Mutating a nanobody against a Salinibacter ruber epimerase

The target was the nucleoside-diphosphate-sugar epimerase from Salinibacter ruber.

Target sequence: MRCSGELLAHTRFHYIYDITTHCLGFFTVYGPRQRPDLAIHKFARQLLTDQPITMYGDGTSSRDYTYVADIVDGIVLSLRRAKGLDDPEYEIINLGGSETTQLKDLISGIAEAMDIAPEIEQLPTQPGDVKRTYADISKARELLGYEPDTPIDEGLKKFADWVTAYYADRPVLEV

Starting nanobody, numbered sequentially: QVQLQESGGGLVQAGGSLRLSCAASGNIRRTKYMGWYRQAPGKEREFVAAIAWGGRTNYADSVKGRFTISRDNAKNTVYLQMNSLKPEDTAVYYCASSVQRYWGQGTQVTVSS

Predicted complex (target, then binder):
Amino acid sequence: MRCSGELLAHTRFHYIYDITTHCLGFFTVYGPRQRPDLAIHKFARQLLTDQPITMYGDGTSSRDYTYVADIVDGIVLSLRRAKGLDDPEYEIINLGGSETTQLKDLISGIAEAMDIAPEIEQLPTQPGDVKRTYADISKARELLGYEPDTPIDEGLKKFADWVTAYYADRPVLEV
Amino acid sequence: QVQLQESGGGLVQAGGSLRLSCAASGNIRRTKYMGWYRQAPGKEREFVAAIAWGGRTNYADSVKGRFTISRDNAKNTVYLQMNSLKPEDTAVYYCASSVQRYWGQGTQVTVSS
Repeated sequence: MRCSGELLAHTRFHYIYDITTHCLGFFTVYGPRQRPDLAIHKFARQLLTDQPITMYGDGTSSRDYTYVADIVDGIVLSLRRAKGLDDPEYEIINLGGSETTQLKDLISGIAEAMDIAPEIEQLPTQPGDVKRTYADISKARELLGYEPDTPIDEGLKKFADWVTAYYADRPVLEV
Repeated sequence: QVQLQESGGGLVQAGGSLRLSCAASGNIRRTKYMGWYRQAPGKEREFVAAIAWGGRTNYADSVKGRFTISRDNAKNTVYLQMNSLKPEDTAVYYCASSVQRYWGQGTQVTVSS
């Protein structure tokens, strides 16, 4: 979580300096300019370079994958609320997509969006793997009016457009 | 491991058309994502078009609406139909596979005014 390592600093700042502080929690964000080592971008690189996709376990583990534009919308709503408050507040607010996607469906989704059939290399589940992660966004909805509106299949199509353009003139590093 | 052979280049007048072909041989498992690049004299090689195995295409803005990439998976061949050619389309055209990992030798396209 992006702000989790700085949570103590943010709490101290709010209570010492009387400033509204929103600590925004993200889960898995994807979209243009995603880091190349993160799951969806990594799968895209593997597909473009004719490499097998490494799938740990049977693909039934689930995570919240949130399109970057929905995250940006939530950040803007957070700033507008903070600017409009008379009294400062400290809130930890999760910004997610409210639904989860199984790993196997994510892999088939990005492969379909890129129109490249995947070759799957299944490996044993790693120790410490979480079967499901889930973002409870009820506070974001209540406080910010946050409503993520990018389904995973639509977001993956947008990501496929970006990633294929991005690597048209750039080398693709091996995974 | 994969060998790529371009053909179909030549001299054409502005406004004319050409069709380039790229035949793949050898390790054809390396042809799931194929493309065309071009290099004009004194310029860097630039992207023209790409096509995925299933047919999804991507085009550079400079060629959209004029060029069409297609493929015949049974023949392991990718085509570039170039219409409404302009003198600035003059370049050596290269077929590429696996996003610039494997290259053909190139075919010259010259567009005269």

All structures and outcomes here were computed by a predictive model, and real binding may differ.

The first variant was R30A/G55I. Nanobody R30, in CDR1, hydrogen-bonded to the backbone of target D50, while the backbone of G55, in CDR2, bonded to target D115. The variant ranked far lower than the start, and the model could not place it reliably. A branched isoleucine may have strained the CDR2 turn, though neither mutation was tested alone.

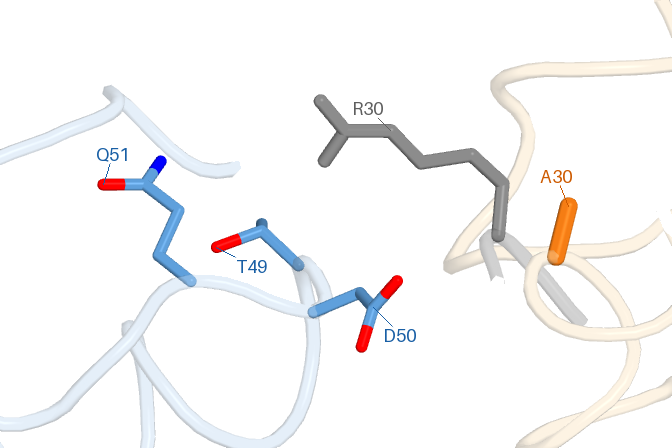
R30A near target T49, D50 and Q51, with the old side chain gray, the new one orange and target residues blue. Throughout, dashed lines are the polar contacts of just the one model drawn; the description keeps to bonds found in a majority of the models.

Next came N58I/S98N/Q100G. N58 grazed target T164 and A165; in CDR3, S98 lay against target T49 and hydrogen-bonded to D50, and Q100 bonded to the target's A168 backbone. This underperformed badly in silico, with no dependable binding mode. Glycine could not replace the glutamine's side-chain bond, which was one possible cost.

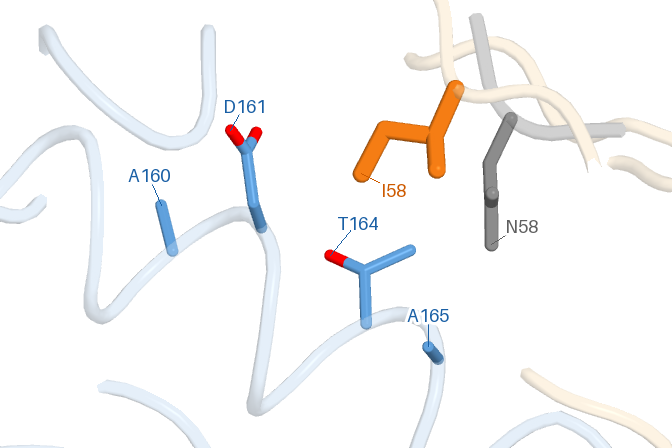
N58I beside target A160, D161, T164 and A165.

I28T/T31H/S98G changed the same serine along with I28, which had no consistent contact, and T31, which brushed target D50. It ranked higher and became the best design so far. T28 and H31 made no notable contacts, and G98 only skimmed target L48, T49 and D50, but nanobody R101 gained a hydrogen bond to the T49 backbone. Removing the serine side chain may have let CDR3 settle differently.

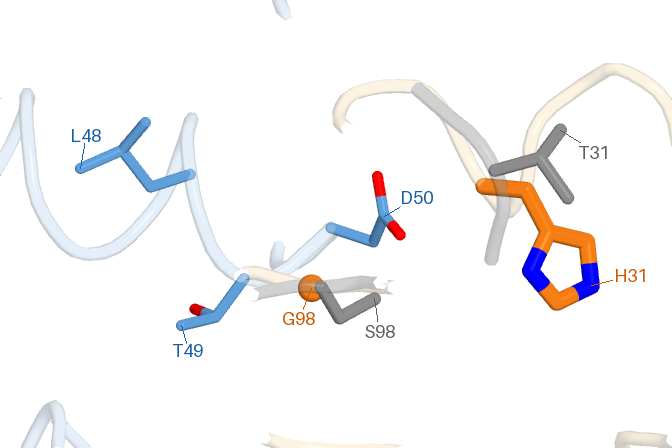
S98G and T31H with target L48, T49 and D50.

On that background, R29N/R101L replaced R29, then without a steady partner, and R101, with its new bond to target T49. It was predicted to bind much worse, and its placement was uncertain. Leucine could not supply that bond, but the contacts left the size of the drop unexplained.

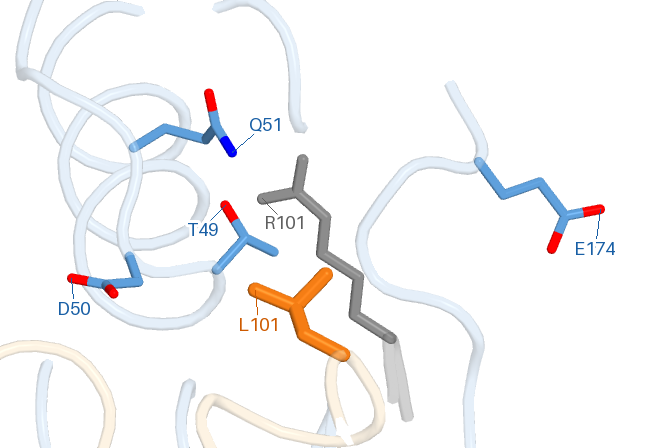
R101L near target T49, D50, Q51 and E174.

In R30G/V99N, the arginine by now only grazed target D50, and the valine rested against target L48, Y167 and V172. The pair outperformed the best design so far in silico and took its place. G30 had no steady contact. N99 stayed against L48, formed a backbone-to-backbone hydrogen bond with it, and bonded to the Y167 backbone. Its small amide seemed suited to a site offering exposed backbone. CDR1 may have contributed too, since N27 gained a bond to target D50 and R29 now leaned on target P52.

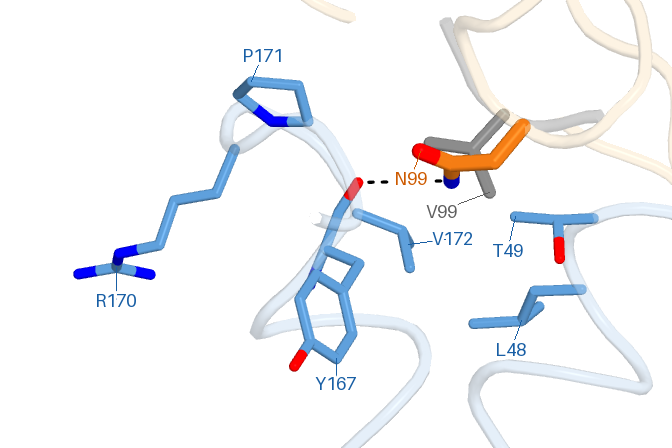
V99N among target L48, T49, Y167, R170, P171 and V172.

G54S/S97P altered G54, whose backbone bonded to that of target D115, and S97, which lightly touched target D50. The variant ranked far lower and had no trustworthy pose. Proline restricts the backbone and lacks an amide hydrogen, so it may have distorted the base of CDR3.

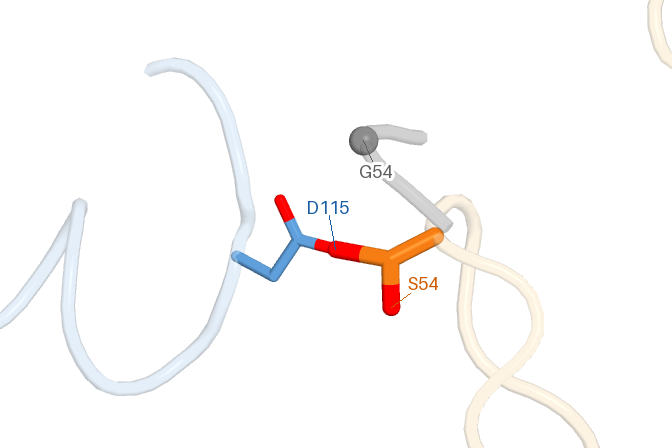
G54S next to target D115.

G54L/R101T changed that glycine again, plus R101, which both lay against and bonded to target T49. Its ranking was essentially unchanged, and it was not carried forward. L54 kept the backbone bond and added side-chain contact with D115, while T101 only brushed T49 and nanobody N58 lost a bond to the target's T164 backbone. Gains and losses may have cancelled, but neither original residue appeared indispensable.

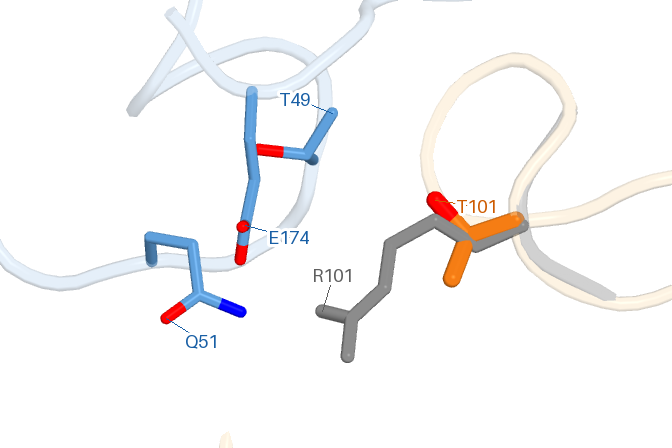
R101T near target T49, Q51 and E174.

Y33M/A52I/G54T followed. Y33 sat against target L48 and I116, A52 against target D115 and I116, and G54 made its backbone bond to D115. Predicted binding was much worse, and the model did not settle on an arrangement. Losing the aromatic ring or crowding the alanine's small space could each have been responsible.

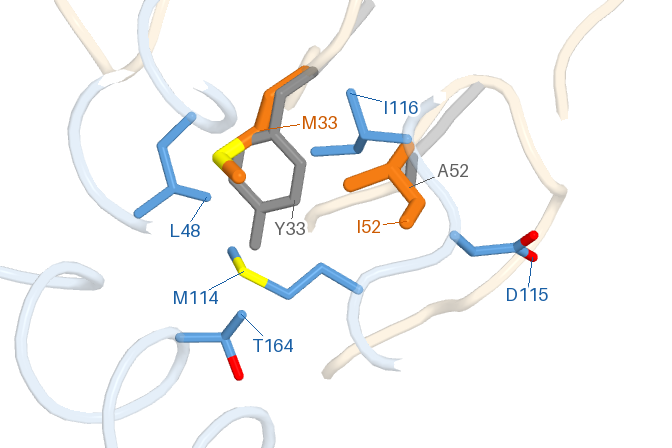
Y33M and A52I, overlaid on the earlier design's pose, with target L48, M114, D115, I116 and T164.

Y33E/R56K replaced the same tyrosine and a heavily engaged CDR2 arginine. R56 lay along target M114, D115 and A160, hydrogen-bonded to A113, D115 and T164, and formed a salt bridge with D161. The variant underperformed by a wide margin in silico and could not be positioned with confidence. Glutamate probably suited the hydrophobic L48 and I116 poorly, and lysine kept the charge without arginine's spread of hydrogen-bond donors.

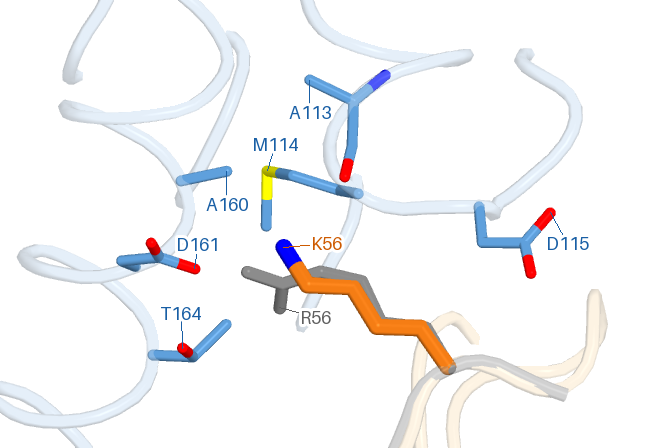
R56K, overlaid on the earlier design's pose, with target A113, M114, D115, A160, D161 and T164.

In H31R/K32N/G55K, H31 had grazed target D50, and G55 had bonded to target D115. K32 had bonded to D50 through its backbone, rested on target I116 and reached the A117 backbone. This one ranked lower. R31 and N32 both bonded to D50, but the A117 bond disappeared and K55 only skimmed D115. The N27 bond to D50 and the A52 contact with I116 went too. Extra bonding at D50 apparently did not repay the losses around target residues 115 to 117.

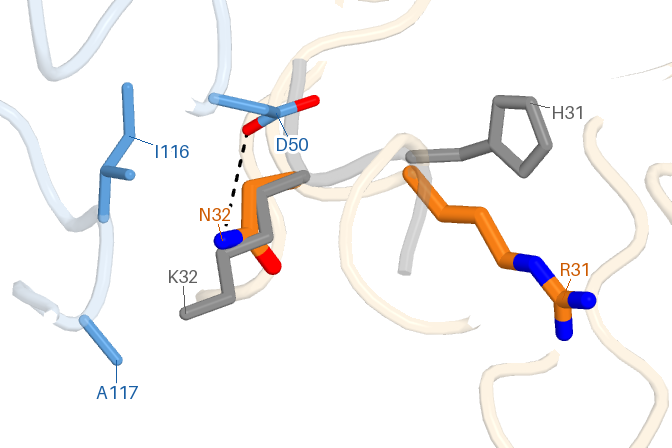
K32N and H31R with target D50, I116 and A117.

Y33L/R101G removed the ring lying against target L48 and I116 and the arginine bonded to T49. It was predicted to bind far worse, with no reliable pose. Since an earlier variant had tolerated losing R101, suspicion fell on Y33L, although glycine could also have loosened CDR3.

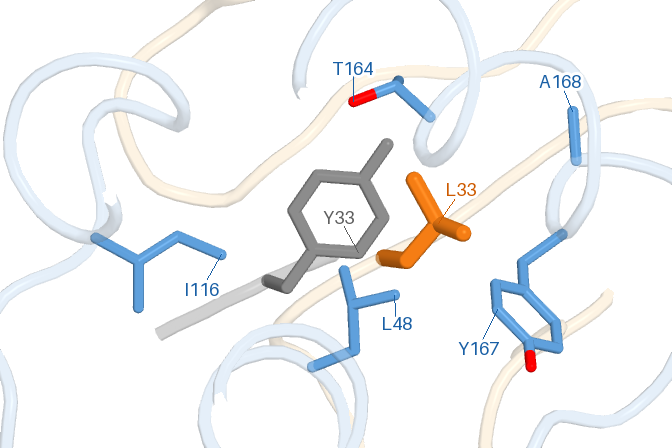
Y33L among target L48, I116, T164, Y167 and A168.

N99Y/R101Y put tyrosines in place of N99, bonded to target L48 and Y167, and R101, bonded to T49. The ranking fell sharply and the complex was poorly defined. The rings may have been too bulky for a loop running so close to the target backbone.

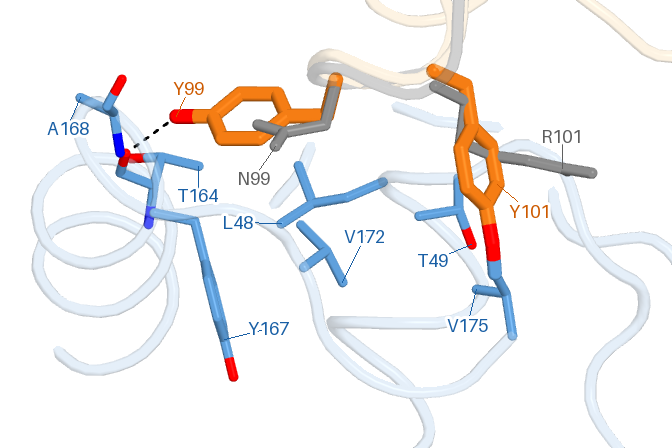
N99Y and R101Y with target L48, T49, T164, Y167, A168, V172 and V175.

Y33R/G98Y/R101H changed the tyrosine at target L48 and I116, the glycine skimming L48 through D50, and the arginine at T49. It also ranked far lower, without a credible placement. A charge at the hydrophobic patch and a ring where glycine had fitted were both plausible causes.

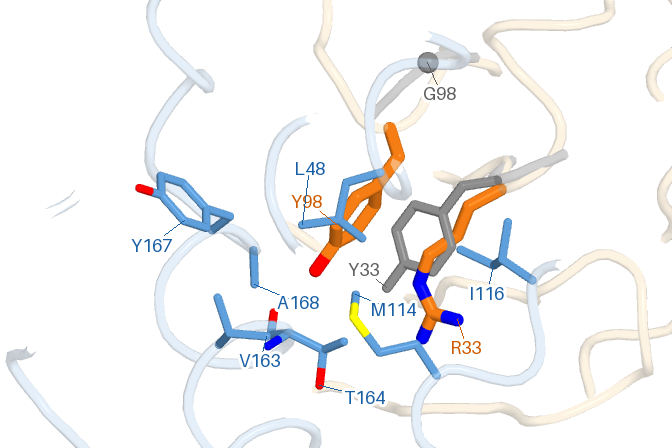
G98Y and Y33R, overlaid on the earlier design's pose, with target L48, M114, I116, V163, T164, Y167 and A168.

R56K/S97F revisited the arginine spanning target A113 to D115 and D161, together with the serine brushing D50. In silico it underperformed heavily, and its pose was uncertain. Both R56K variants had now fared poorly, suggesting that charge alone was insufficient, though each carried another potentially disruptive mutation.

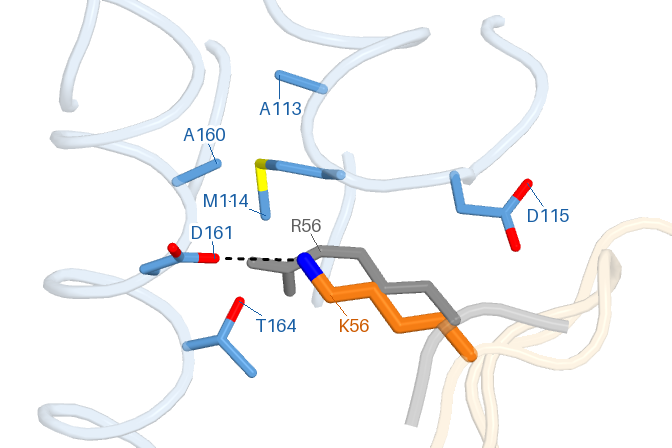
R56K with target A113, M114, D115, A160, D161 and T164.

H31T/G54L/R101S touched the histidine grazing target D50, the glycine bonded to D115 and the arginine bonded to T49. It ranked much lower and could not be placed reliably. G54L had been tolerated alongside R101T, which pointed toward H31T, R101S or the combination; the contacts did not explain it.

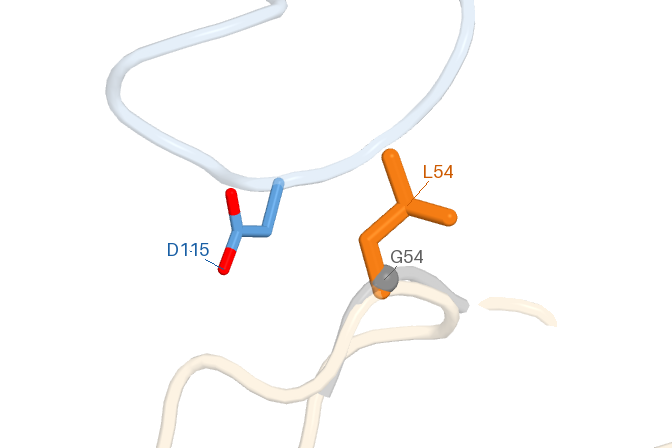
G54L beside target D115.

R29I/R56Y replaced the arginine at 56 and also R29, which by then rested on target D50 and P52 and formed a salt bridge with E119. Predicted binding was far worse. I29 merely brushed D50, and N27 lost its bond there. Y56 still contacted D115 and hydrogen-bonded to it and to D161, but lost A113, M114, A160 and T164. Both salt bridges were gone, a likely cost on this acidic surface.

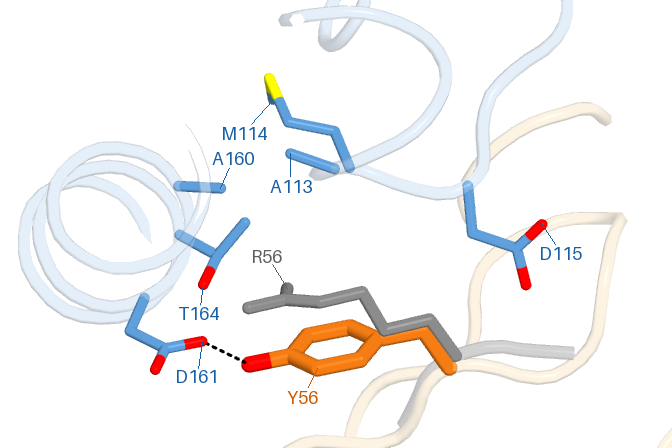
R56Y with target A113, M114, D115, A160, D161 and T164.

N27L/R29L/Q100E changed N27, bonded to target D50, R29, paired with E119, and Q100, which lay against target P171 and bonded to the A168 and R170 backbone. The variant ranked far lower, with no settled binding mode. Neither leucine nor charged glutamate can donate side-chain hydrogen bonds, which probably mattered opposite carboxylates and backbone carbonyls.

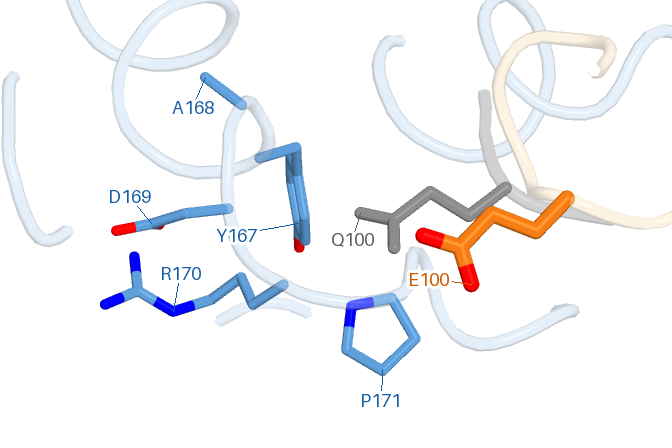
Q100E beside target Y167, A168, D169, R170 and P171.

N27D/R29W/K32E altered the CDR1 residues that reached target D50, E119 and A117, respectively. It underperformed greatly in silico, and the model was unsure of its position. Trading positive charges for negative ones near D50 and E119 likely introduced repulsion.

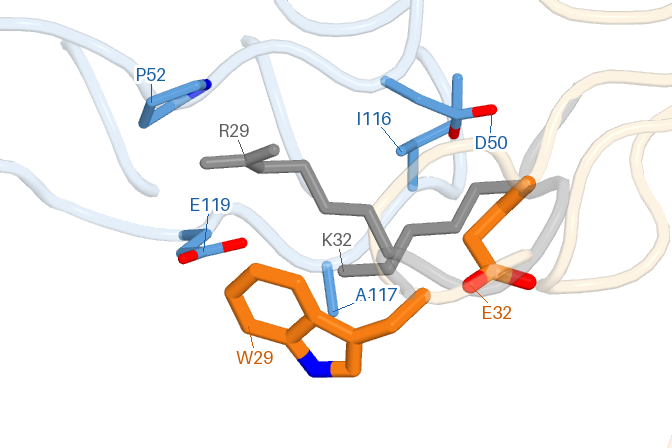
R29W and K32E, overlaid on the earlier design's pose, with target D50, P52, I116, A117 and E119.

The best design overall carried I28T/R30G/T31H/S98G/V99N. It ranked far higher than the start, with a confidently predicted interface.

Final sequence: QVQLQESGGGLVQAGGSLRLSCAASGNTRGHKYMGWYRQAPGKEREFVAAIAWGGRTNYADSVKGRFTISRDNAKNTVYLQMNSLKPEDTAVYYCASGNQRYWGQGTQVTVSS

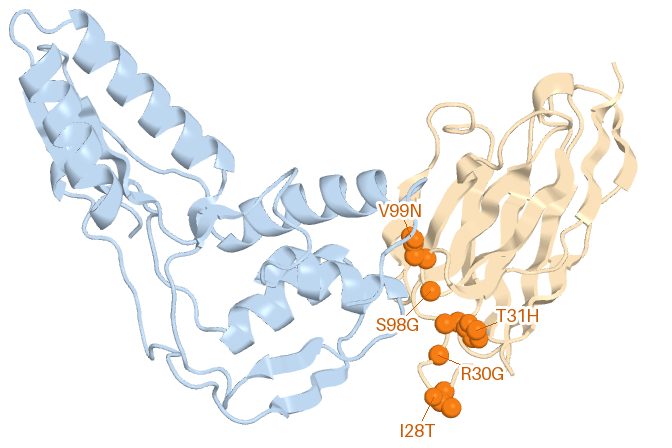
The final complex, with the target pale blue, the nanobody pale orange and side chains that differ from the start as orange spheres.

Against this target, the predictions favored long, positive side chains and hydrogen-bond donors facing acidic residues and exposed backbone. Nanobody R56 carried the broadest contacts, including target D161, while R29 paired with target E119, K32 reached A117 and N27 bonded to D50. The hydrophobic target residues L48 and I116 seemed to want the ring of Y33, with small A52 and G55 allowing a close approach to D115. In CDR3, the favored pattern was glycine at 98 followed by the amides N99 and Q100, which bonded to target backbone at L48, Y167, A168 and R170. Framework Y37 and F47 also met target A168 and D169 but were never varied.

Because mutations always came in groups, these preferences remained inferences. Positions 54 and 101 showed limited latitude, while the predictions argued against replacing Y33 or R56, making CDR1 more acidic, or putting proline at 97 or bulky rings at 97 to 99.